Q: The target is translation initiation factor IF-2 from Cyanobacteriota, possibly a single domain of it: MGFANLSIAEVAADYDTSVTEVFQICDRLGIPYKNPQTRLALEDAKAIISEIMAHRPDSGTNHQEDLFSENQNSAS

The starting nanobody, numbered sequentially like the target, is: EVQLQASGGGLVQAGGSLRLSCAASRSIFSFFLMGWYRQAPGKQRELVASIFDDGDTYYPDSVKGRFAISRDNAENTVYLQMNSLKPEDTAVYYCNTVDGRRENFWGQGTQVTVSS

Backbone model:
């Protein structure tokens, strides 16, 4: 997966965080932006992604789709 | 699901050096982004170094010039060379990787203690 030409909104979505958090990281790192659609230089995107990971809890996220699939499997 | 084994911590005098190792348990683990993070008691976990699949590295100002991250793709291992250690570098150091699907798995940490 490349990092080139990602917007702030795309980074937030891809790394499961808010645009507000990405703005805060940009402010701390001195990375300019105007809005969530601001496109990031490659090095800026890498720095932002690295900083996002520092505050993430362990990710064992299961969405409930698997629960429905298991119920369908009991068609006996 | 993924196990990360961080090792190489210990007690060292200020100004000294340590090299940490982080081995991933599975070869299907993404090499897209690997990083070292640390957490001191009562503080938030902070970034120490990142290395990307293209070989680019990133360091926050607090360690830039003192720490060097590297990776051995054949061994699924990432290293952190720490030089000119200071007492404020005392923390539990963690490695982490992301496979590009926003999953985030923390391994066990290794304690680094820097005495004055």
């Amino acid at each position: 997966m490349g990092f080139a030409n990602l917007s702030i909104a795309e980074v937030a979505a891809d790394y499961d965080t808010s645009v507000t958090e990405v703005f805060q990281i940009c402010d701390r790192l001195g990375i300019p932006y105007k809005n969530p659609q601001t496109r990031l230089a490659l090095e800026d995107a890498k720095a932002i992604i690295s900083e996002i990971m520092a505050h993430r809890p362990d990710s064992g996220t299961n969405h409930q789709e698997d629960l429905f699939s298991e119920n369908q499997n009991s068609a006996s | 699901e993924v196990q990360l084994q961080a090792s190489g911590g210990g007690l060292v005098q200020a100004g000294g050096s340590l090299r940490l190792s982080c081995a991933a348990s599975r070869s299907i683990f993404s090499f897209f982004l690997m990083g070292w993070y640390r957490q001191a008691p009562g503080k938030q976990r902070e970034l120490v170094a990142s290395i990307f699949d293209d070989g680019d590295t990133y360091y926050p100002d607090s360690v830039k010039g003192r720490f060097a991250i590297s990776r051995d793709n054949a061994e699924n291992t990432v290293y952190l060379q720490m030089n000119s250690l200071k007492p404020e570098d005392t923390a539990v150091y963690y490695c982490n990787t992301v496979d590009g699907r926003r999953e985030n798995f923390w391994g066990q940490g290794t304690q680094v203690t820097v005495s004055s």

A: Everything said here about structures and binding comes from computed predictions rather than measurements.

Q: What does the binder change Tyr58Lys, in CDR2, do?

A: It ranks far lower than the starting design, our incumbent. Tyr58 lies against the target's helical Ala47 and Ser50 and hydrogen-bonds to its Glu51. Lysine might seem a good partner for glutamate, but no reliable binding pose emerges, suggesting that charge cannot replace the ring's packing.

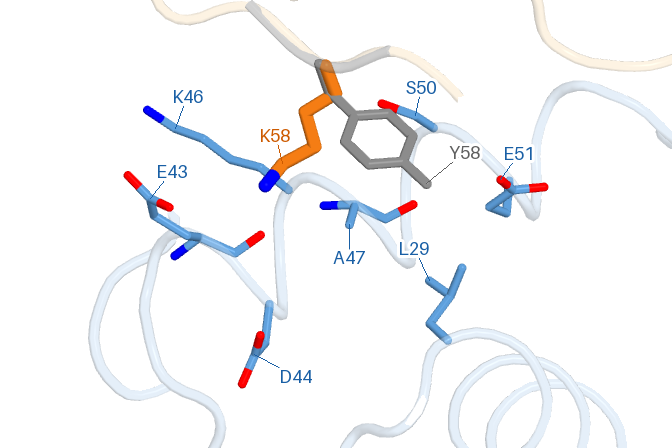
Tyr58Lys near the target's Ala47, Ser50 and Glu51, with the old side chain gray, the new one orange and target residues blue. Throughout, dashed lines are the polar contacts of just the one model drawn; the description keeps to bonds found in a majority of the models.

Q: And Tyr58Asn?

A: This also brings a large predicted loss, with no dependable pose. Asparagine can hydrogen-bond but is much shorter than tyrosine. Both replacements point to a need for a broad aromatic surface against the helix.

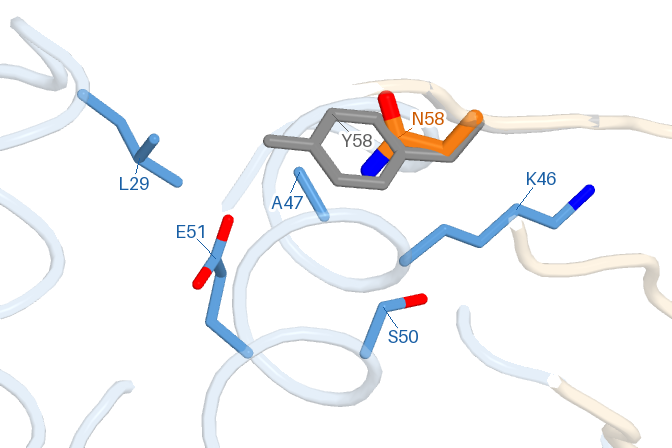
Tyr58Asn near the target's Ala47, Ser50 and Glu51.

Q: What about Asn104Phe in CDR3?

A: It ranks about level, so the incumbent stays. Asn104 rests on the target's Arg56 and forms a backbone hydrogen bond with its Ser59. Phenylalanine packs against Met53 and Arg56, but the Ser59 bond disappears, as does one from binder Arg45 to the Arg56 backbone. Added packing may offset the lost bonds.

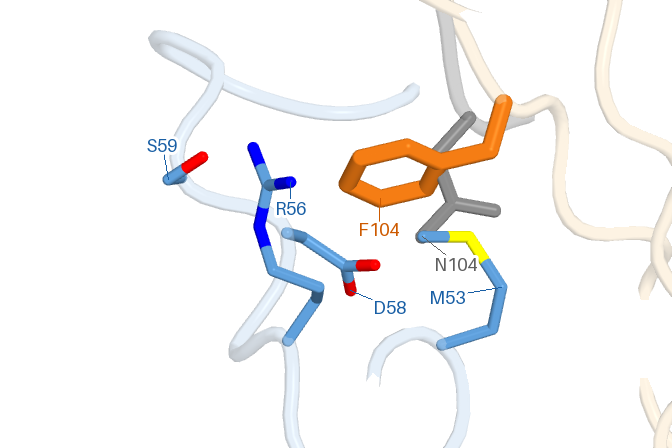
Asn104Phe beside the target's Met53, Arg56 and Ser59.

Q: How does Gly100Glu, also in CDR3, fare?

A: It is predicted to boost binding and becomes the incumbent. Neither residue touches the target consistently, and binder Arg45 loses its bond to the target's Arg56 backbone, so the contacts do not explain the gain. Replacing a flexible glycine might steady the loop.

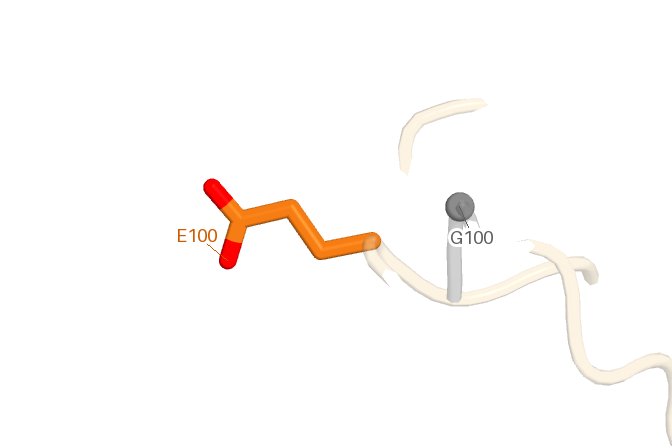
Gly100Glu, with no target residue close enough to draw.

Q: With Glu100 in place, what does Phe105Leu do?

A: The mutant ranks lower. Phe105, in CDR3, has no stable target contact, and leucine only grazes the target's Asp58, Ser59 and Gly60. The ring may instead support the binder's own loop.

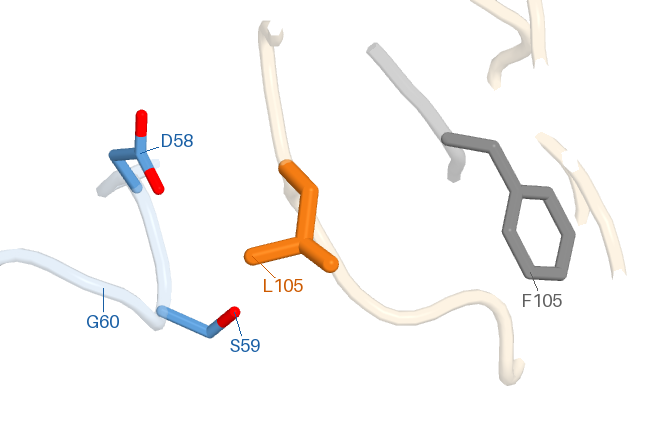
Phe105Leu near the target's Asp58, Ser59 and Gly60.

Q: What comes of reversing a CDR3 charge with Glu103Arg?

A: Predicted binding is essentially unchanged, and the change is not kept. Both side chains rest against the target's Ser59, an uncharged neighbour that seems to accept either.

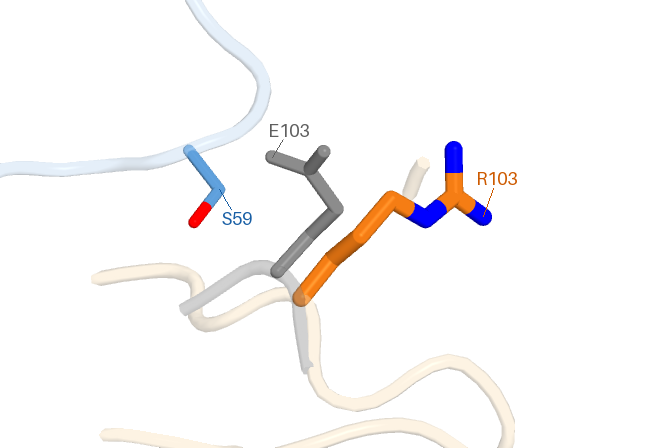
Glu103Arg beside the target's Ser59.

Q: And Ser50Gln in the binder's CDR2?

A: It is predicted to diminish binding sharply. The binder's Ser50 hydrogen-bonds to the target's own Ser50, and with glutamine no convincing pose is found. The longer side chain probably cannot fit so close to the helix.

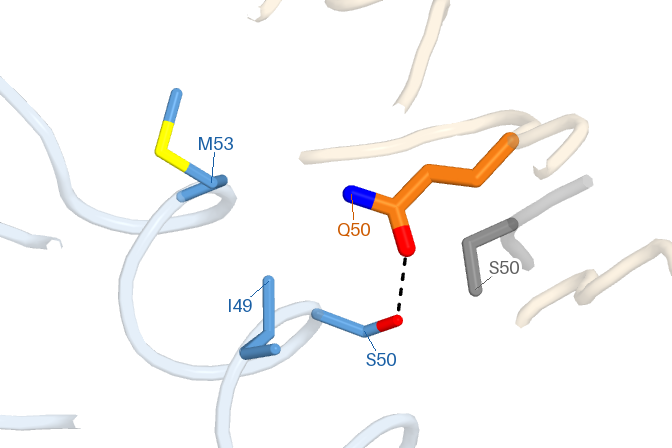
Binder Ser50Gln near the target's Ile49, Ser50 and Met53.

Q: What happens with Phe52Gln, nearby in CDR2?

A: The predicted loss is large. Phe52 packs against the target's Phe3 and Lys46, whereas the mutant has no reliable pose. Polar glutamine is probably a poor partner for an aromatic ring and lysine's hydrocarbon stem.

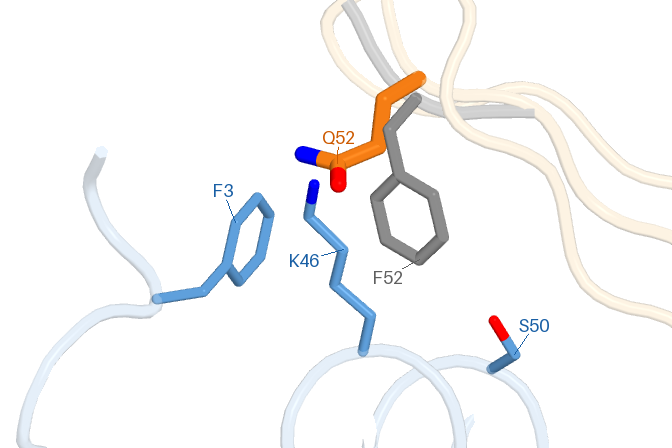
Phe52Gln near the target's Phe3 and Lys46.

Q: How about Asp54Met in the same loop?

A: It ranks higher and joins Glu100 in the incumbent. Asp54 forms a salt bridge with the target's Lys46, while methionine makes no lasting contact. Elsewhere, binder Asp56 gains packing against the target's Phe3, and binder Arg102 gains a salt bridge to its Asp16. The Lys46 bridge appears dispensable, and the benefit may come from these indirect adjustments.

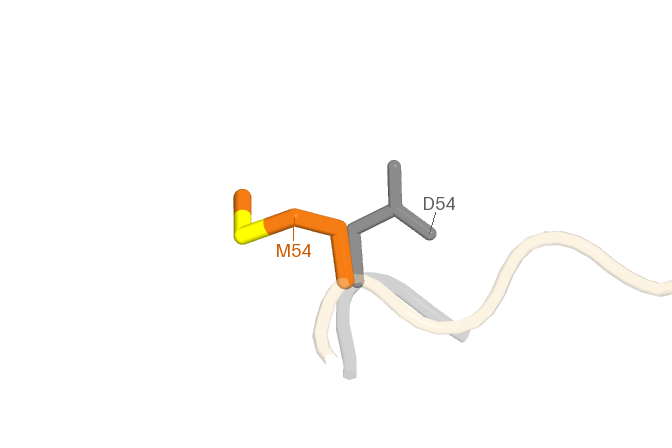
Asp54Met, with no target residue close enough to draw.

Q: What does Asp56Trp in CDR2 do to that design?

A: It ranks far lower. Asp56 sits against the target's Phe3, but tryptophan meets its Ser50 and Asn62 in a different pose. The bulky ring may be incompatible with the earlier arrangement.

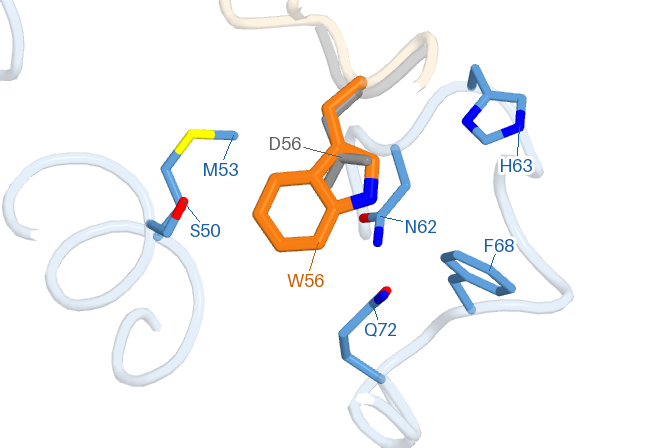
Asp56Trp near the target's Ser50 and Asn62.

Q: And its neighbour, Thr57Pro?

A: A large predicted loss follows. The backbone hydrogen bond from position 57 to the target's Lys46 survives, but binder Phe32 loses contact with the target's Ile49. That hardly explains so steep a drop; proline may strain the binder's backbone.

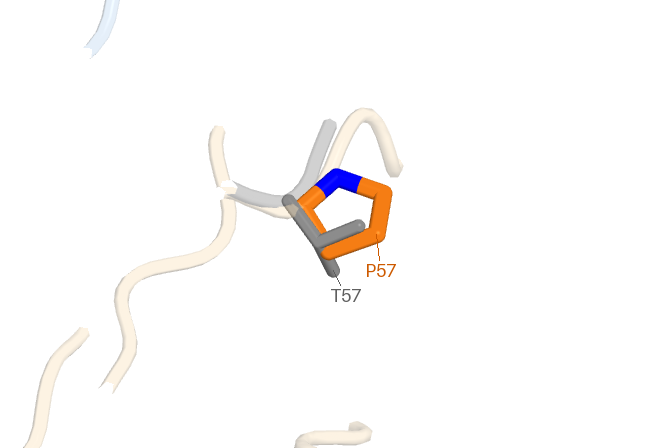
Thr57Pro, with no target residue close enough to draw.

Q: In CDR1, what is the effect of Leu33Gly?

A: It is predicted to diminish binding greatly. Leu33 packs against the target's Ser50 and Met53, and the glycine mutant has no trustworthy pose. Removing the side chain presumably leaves a hole in the hydrophobic contact.

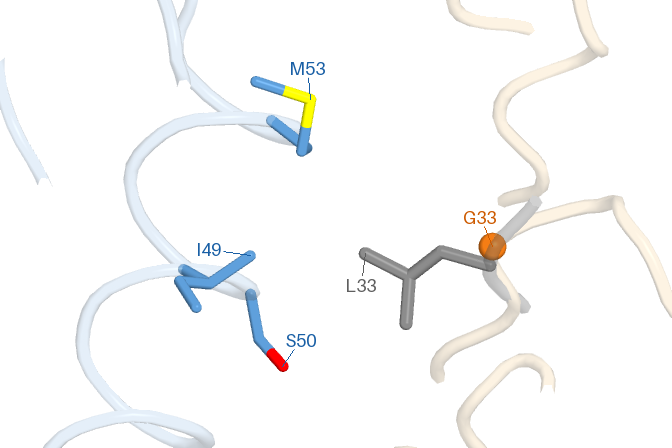
Leu33Gly near the target's Ile49, Ser50 and Met53.

Q: What about Leu33Tyr?

A: The mutant ranks lower. Tyrosine keeps leucine's contacts with the target's Ser50 and Met53. Binder Leu47 gains packing on that serine, while binder Arg102 loses it on the methionine. A rigid ring seems to fit less well than leucine.

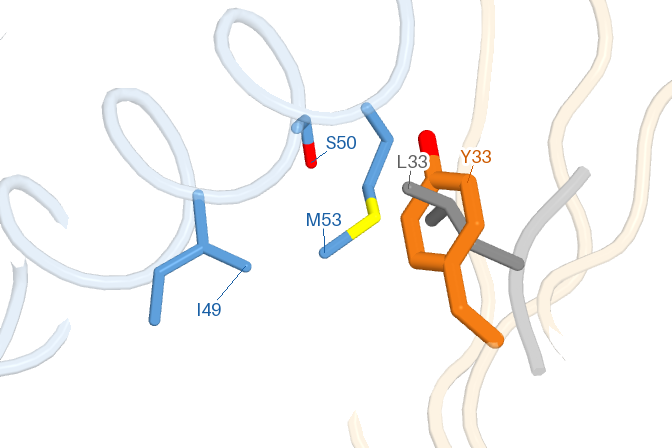
Leu33Tyr against the target's Ser50 and Met53.

Q: How does Ser50Asp in the binder fare?

A: It ranks far lower. In place of the serine-to-serine hydrogen bond, there is no credible pose at all. Burying a charge may be costly, and together with glutamine this suggests the site needs something small and neutral.

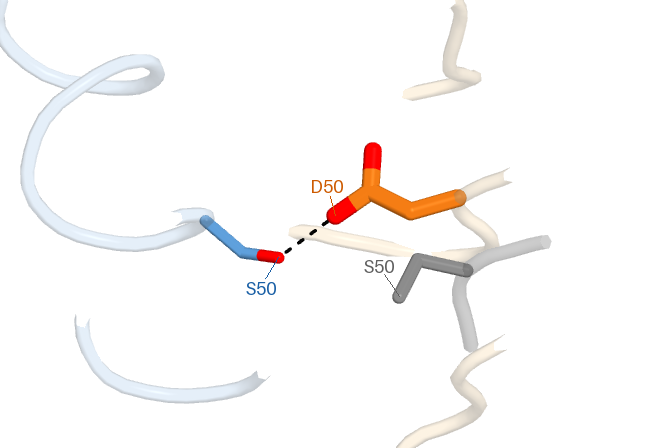
Binder Ser50Asp beside the target's Ser50.

Q: What does Glu103Arg do now that Met54 is present?

A: This time it gives a predicted gain and enters the incumbent. Neither residue at 103 contacts the target steadily in this background, and binder Arg102 loses packing on the target's Met53, so the contacts offer no explanation. A positive charge might suit this acidic target, but the earlier neutral result suggests any benefit depends on context.

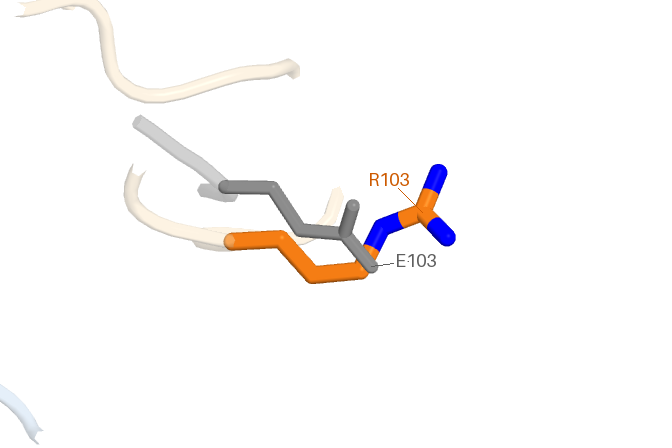
Glu103Arg in the Met54 background, with no target residue close enough to draw.

Q: And Leu33Phe on that design?

A: It brings a large predicted loss. Phenylalanine adds the target's Ile49 to leucine's partners, Ser50 and Met53, but the pose shifts. Binder Tyr37, Leu47 and Asp56 gain packing, while binder Phe32, Tyr58 and Asn104 lose their respective contacts with the target's Ile49, Glu43 and Arg56 backbone. As with tyrosine, a ring appears to disturb the fit.

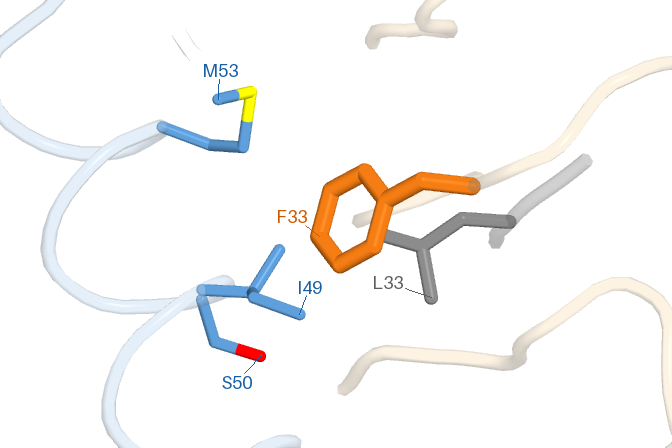
Leu33Phe against the target's Ile49, Ser50 and Met53.

Q: What happens with Phe52Trp?

A: It is predicted to diminish binding. Tryptophan retains phenylalanine's contacts with the target's Phe3, Lys46 and Ile49. Binder Asp56 gains packing on Lys46, but binder Phe32 loses Ile49. An aromatic seems better tolerated than glutamine, though the larger ring may crowd Phe32.

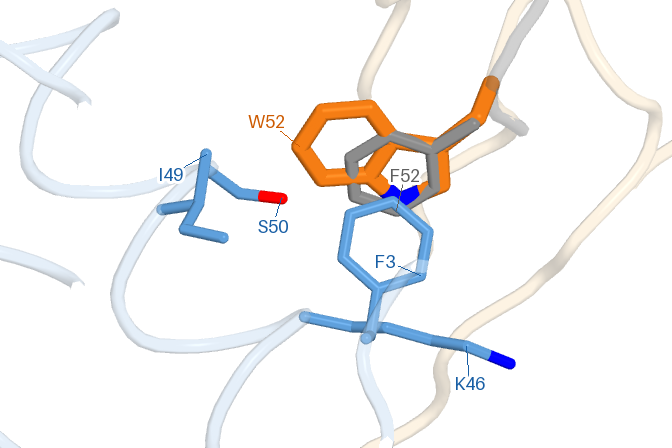
Phe52Trp among the target's Phe3, Lys46 and Ile49.

Q: What about Phe32Pro in CDR1?

A: It ranks lower. Phe32 covers the target's Tyr15, Ile49 and Met53, whereas proline reaches only Met53. The pose shifts, and binder Arg45, Asp56 and Trp106 pick up the target's Phe68, Lys46 and Gln64, respectively. These apparently cannot compensate for uncovering the hydrophobic patch.

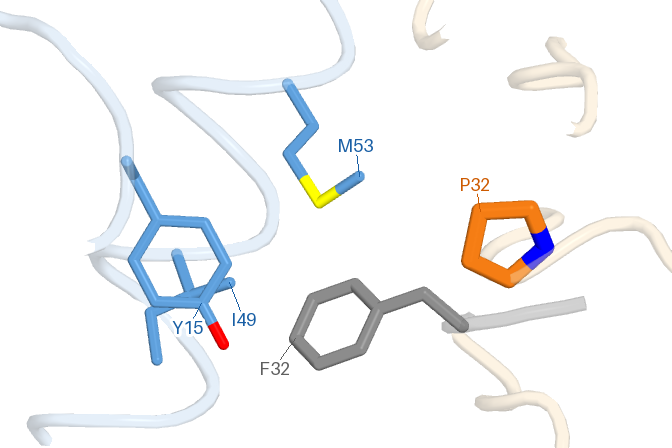
Phe32Pro near the target's Tyr15, Ile49 and Met53.

Q: And Asp56Glu?

A: The result is a predicted loss. Both acids pack against the target's Phe3, so the contacts leave it unexplained. Along with tryptophan, it hints that longer side chains fit poorly here.

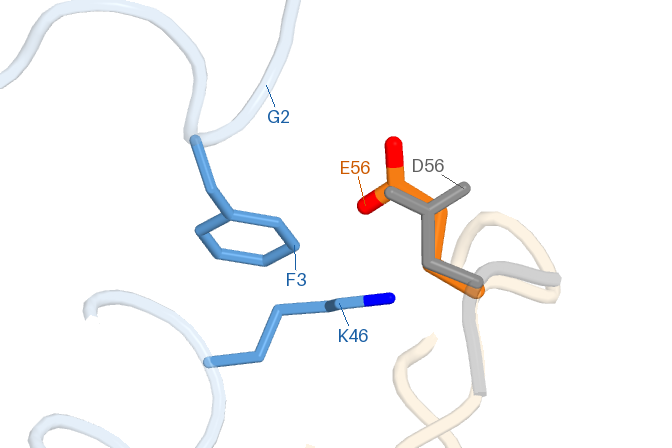
Asp56Glu near the target's Phe3 and Lys46.

Q: Which design is best overall?

A: The one carrying Asp54Met, Gly100Glu and Glu103Arg. It ranks far higher than the start, although its interface is predicted with only moderate confidence and none of these residues steadily touches the target. Its sequence is: EVQLQASGGGLVQAGGSLRLSCAASRSIFSFFLMGWYRQAPGKQRELVASIFDMGDTYYPDSVKGRFAISRDNAENTVYLQMNSLKPEDTAVYYCNTVDERRRNFWGQGTQVTVSS

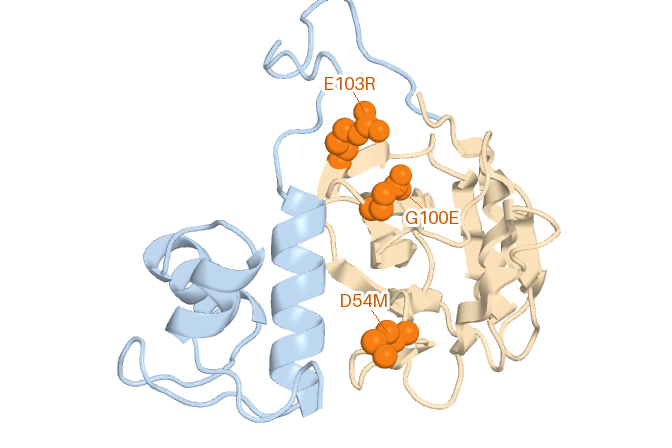
The final complex, with the target pale blue, the binder pale orange and the changed side chains as orange spheres.

Q: What does this target want from a binder?

A: The predictions favor close, largely hydrophobic packing along the target's helix from Glu43 to Ala54, extending to its Phe3 and Tyr15. On the binder, they favor phenylalanine at 32 over the Tyr15, Ile49 and Met53 patch, aliphatic leucine at 33 against Ser50 and Met53, and phenylalanine at 52 against Phe3, Lys46 and Ile49. Binder position 50 suits a small, neutral serine, 56 a short aspartate, and 58 a tyrosine lying along the helix. Binder Tyr37, Thr57, Arg102 and Asn104 add hydrogen bonds, mostly to the target's backbone.

The predictions disfavor extra bulk at binder positions 33, 50, 52 and 56, glycine at 33, charge at 50, proline at 32 or 57, and giving up the rings at 52, 58 or 105. They favor preserving this core and varying the surrounding loop positions, where all the predicted gains arise.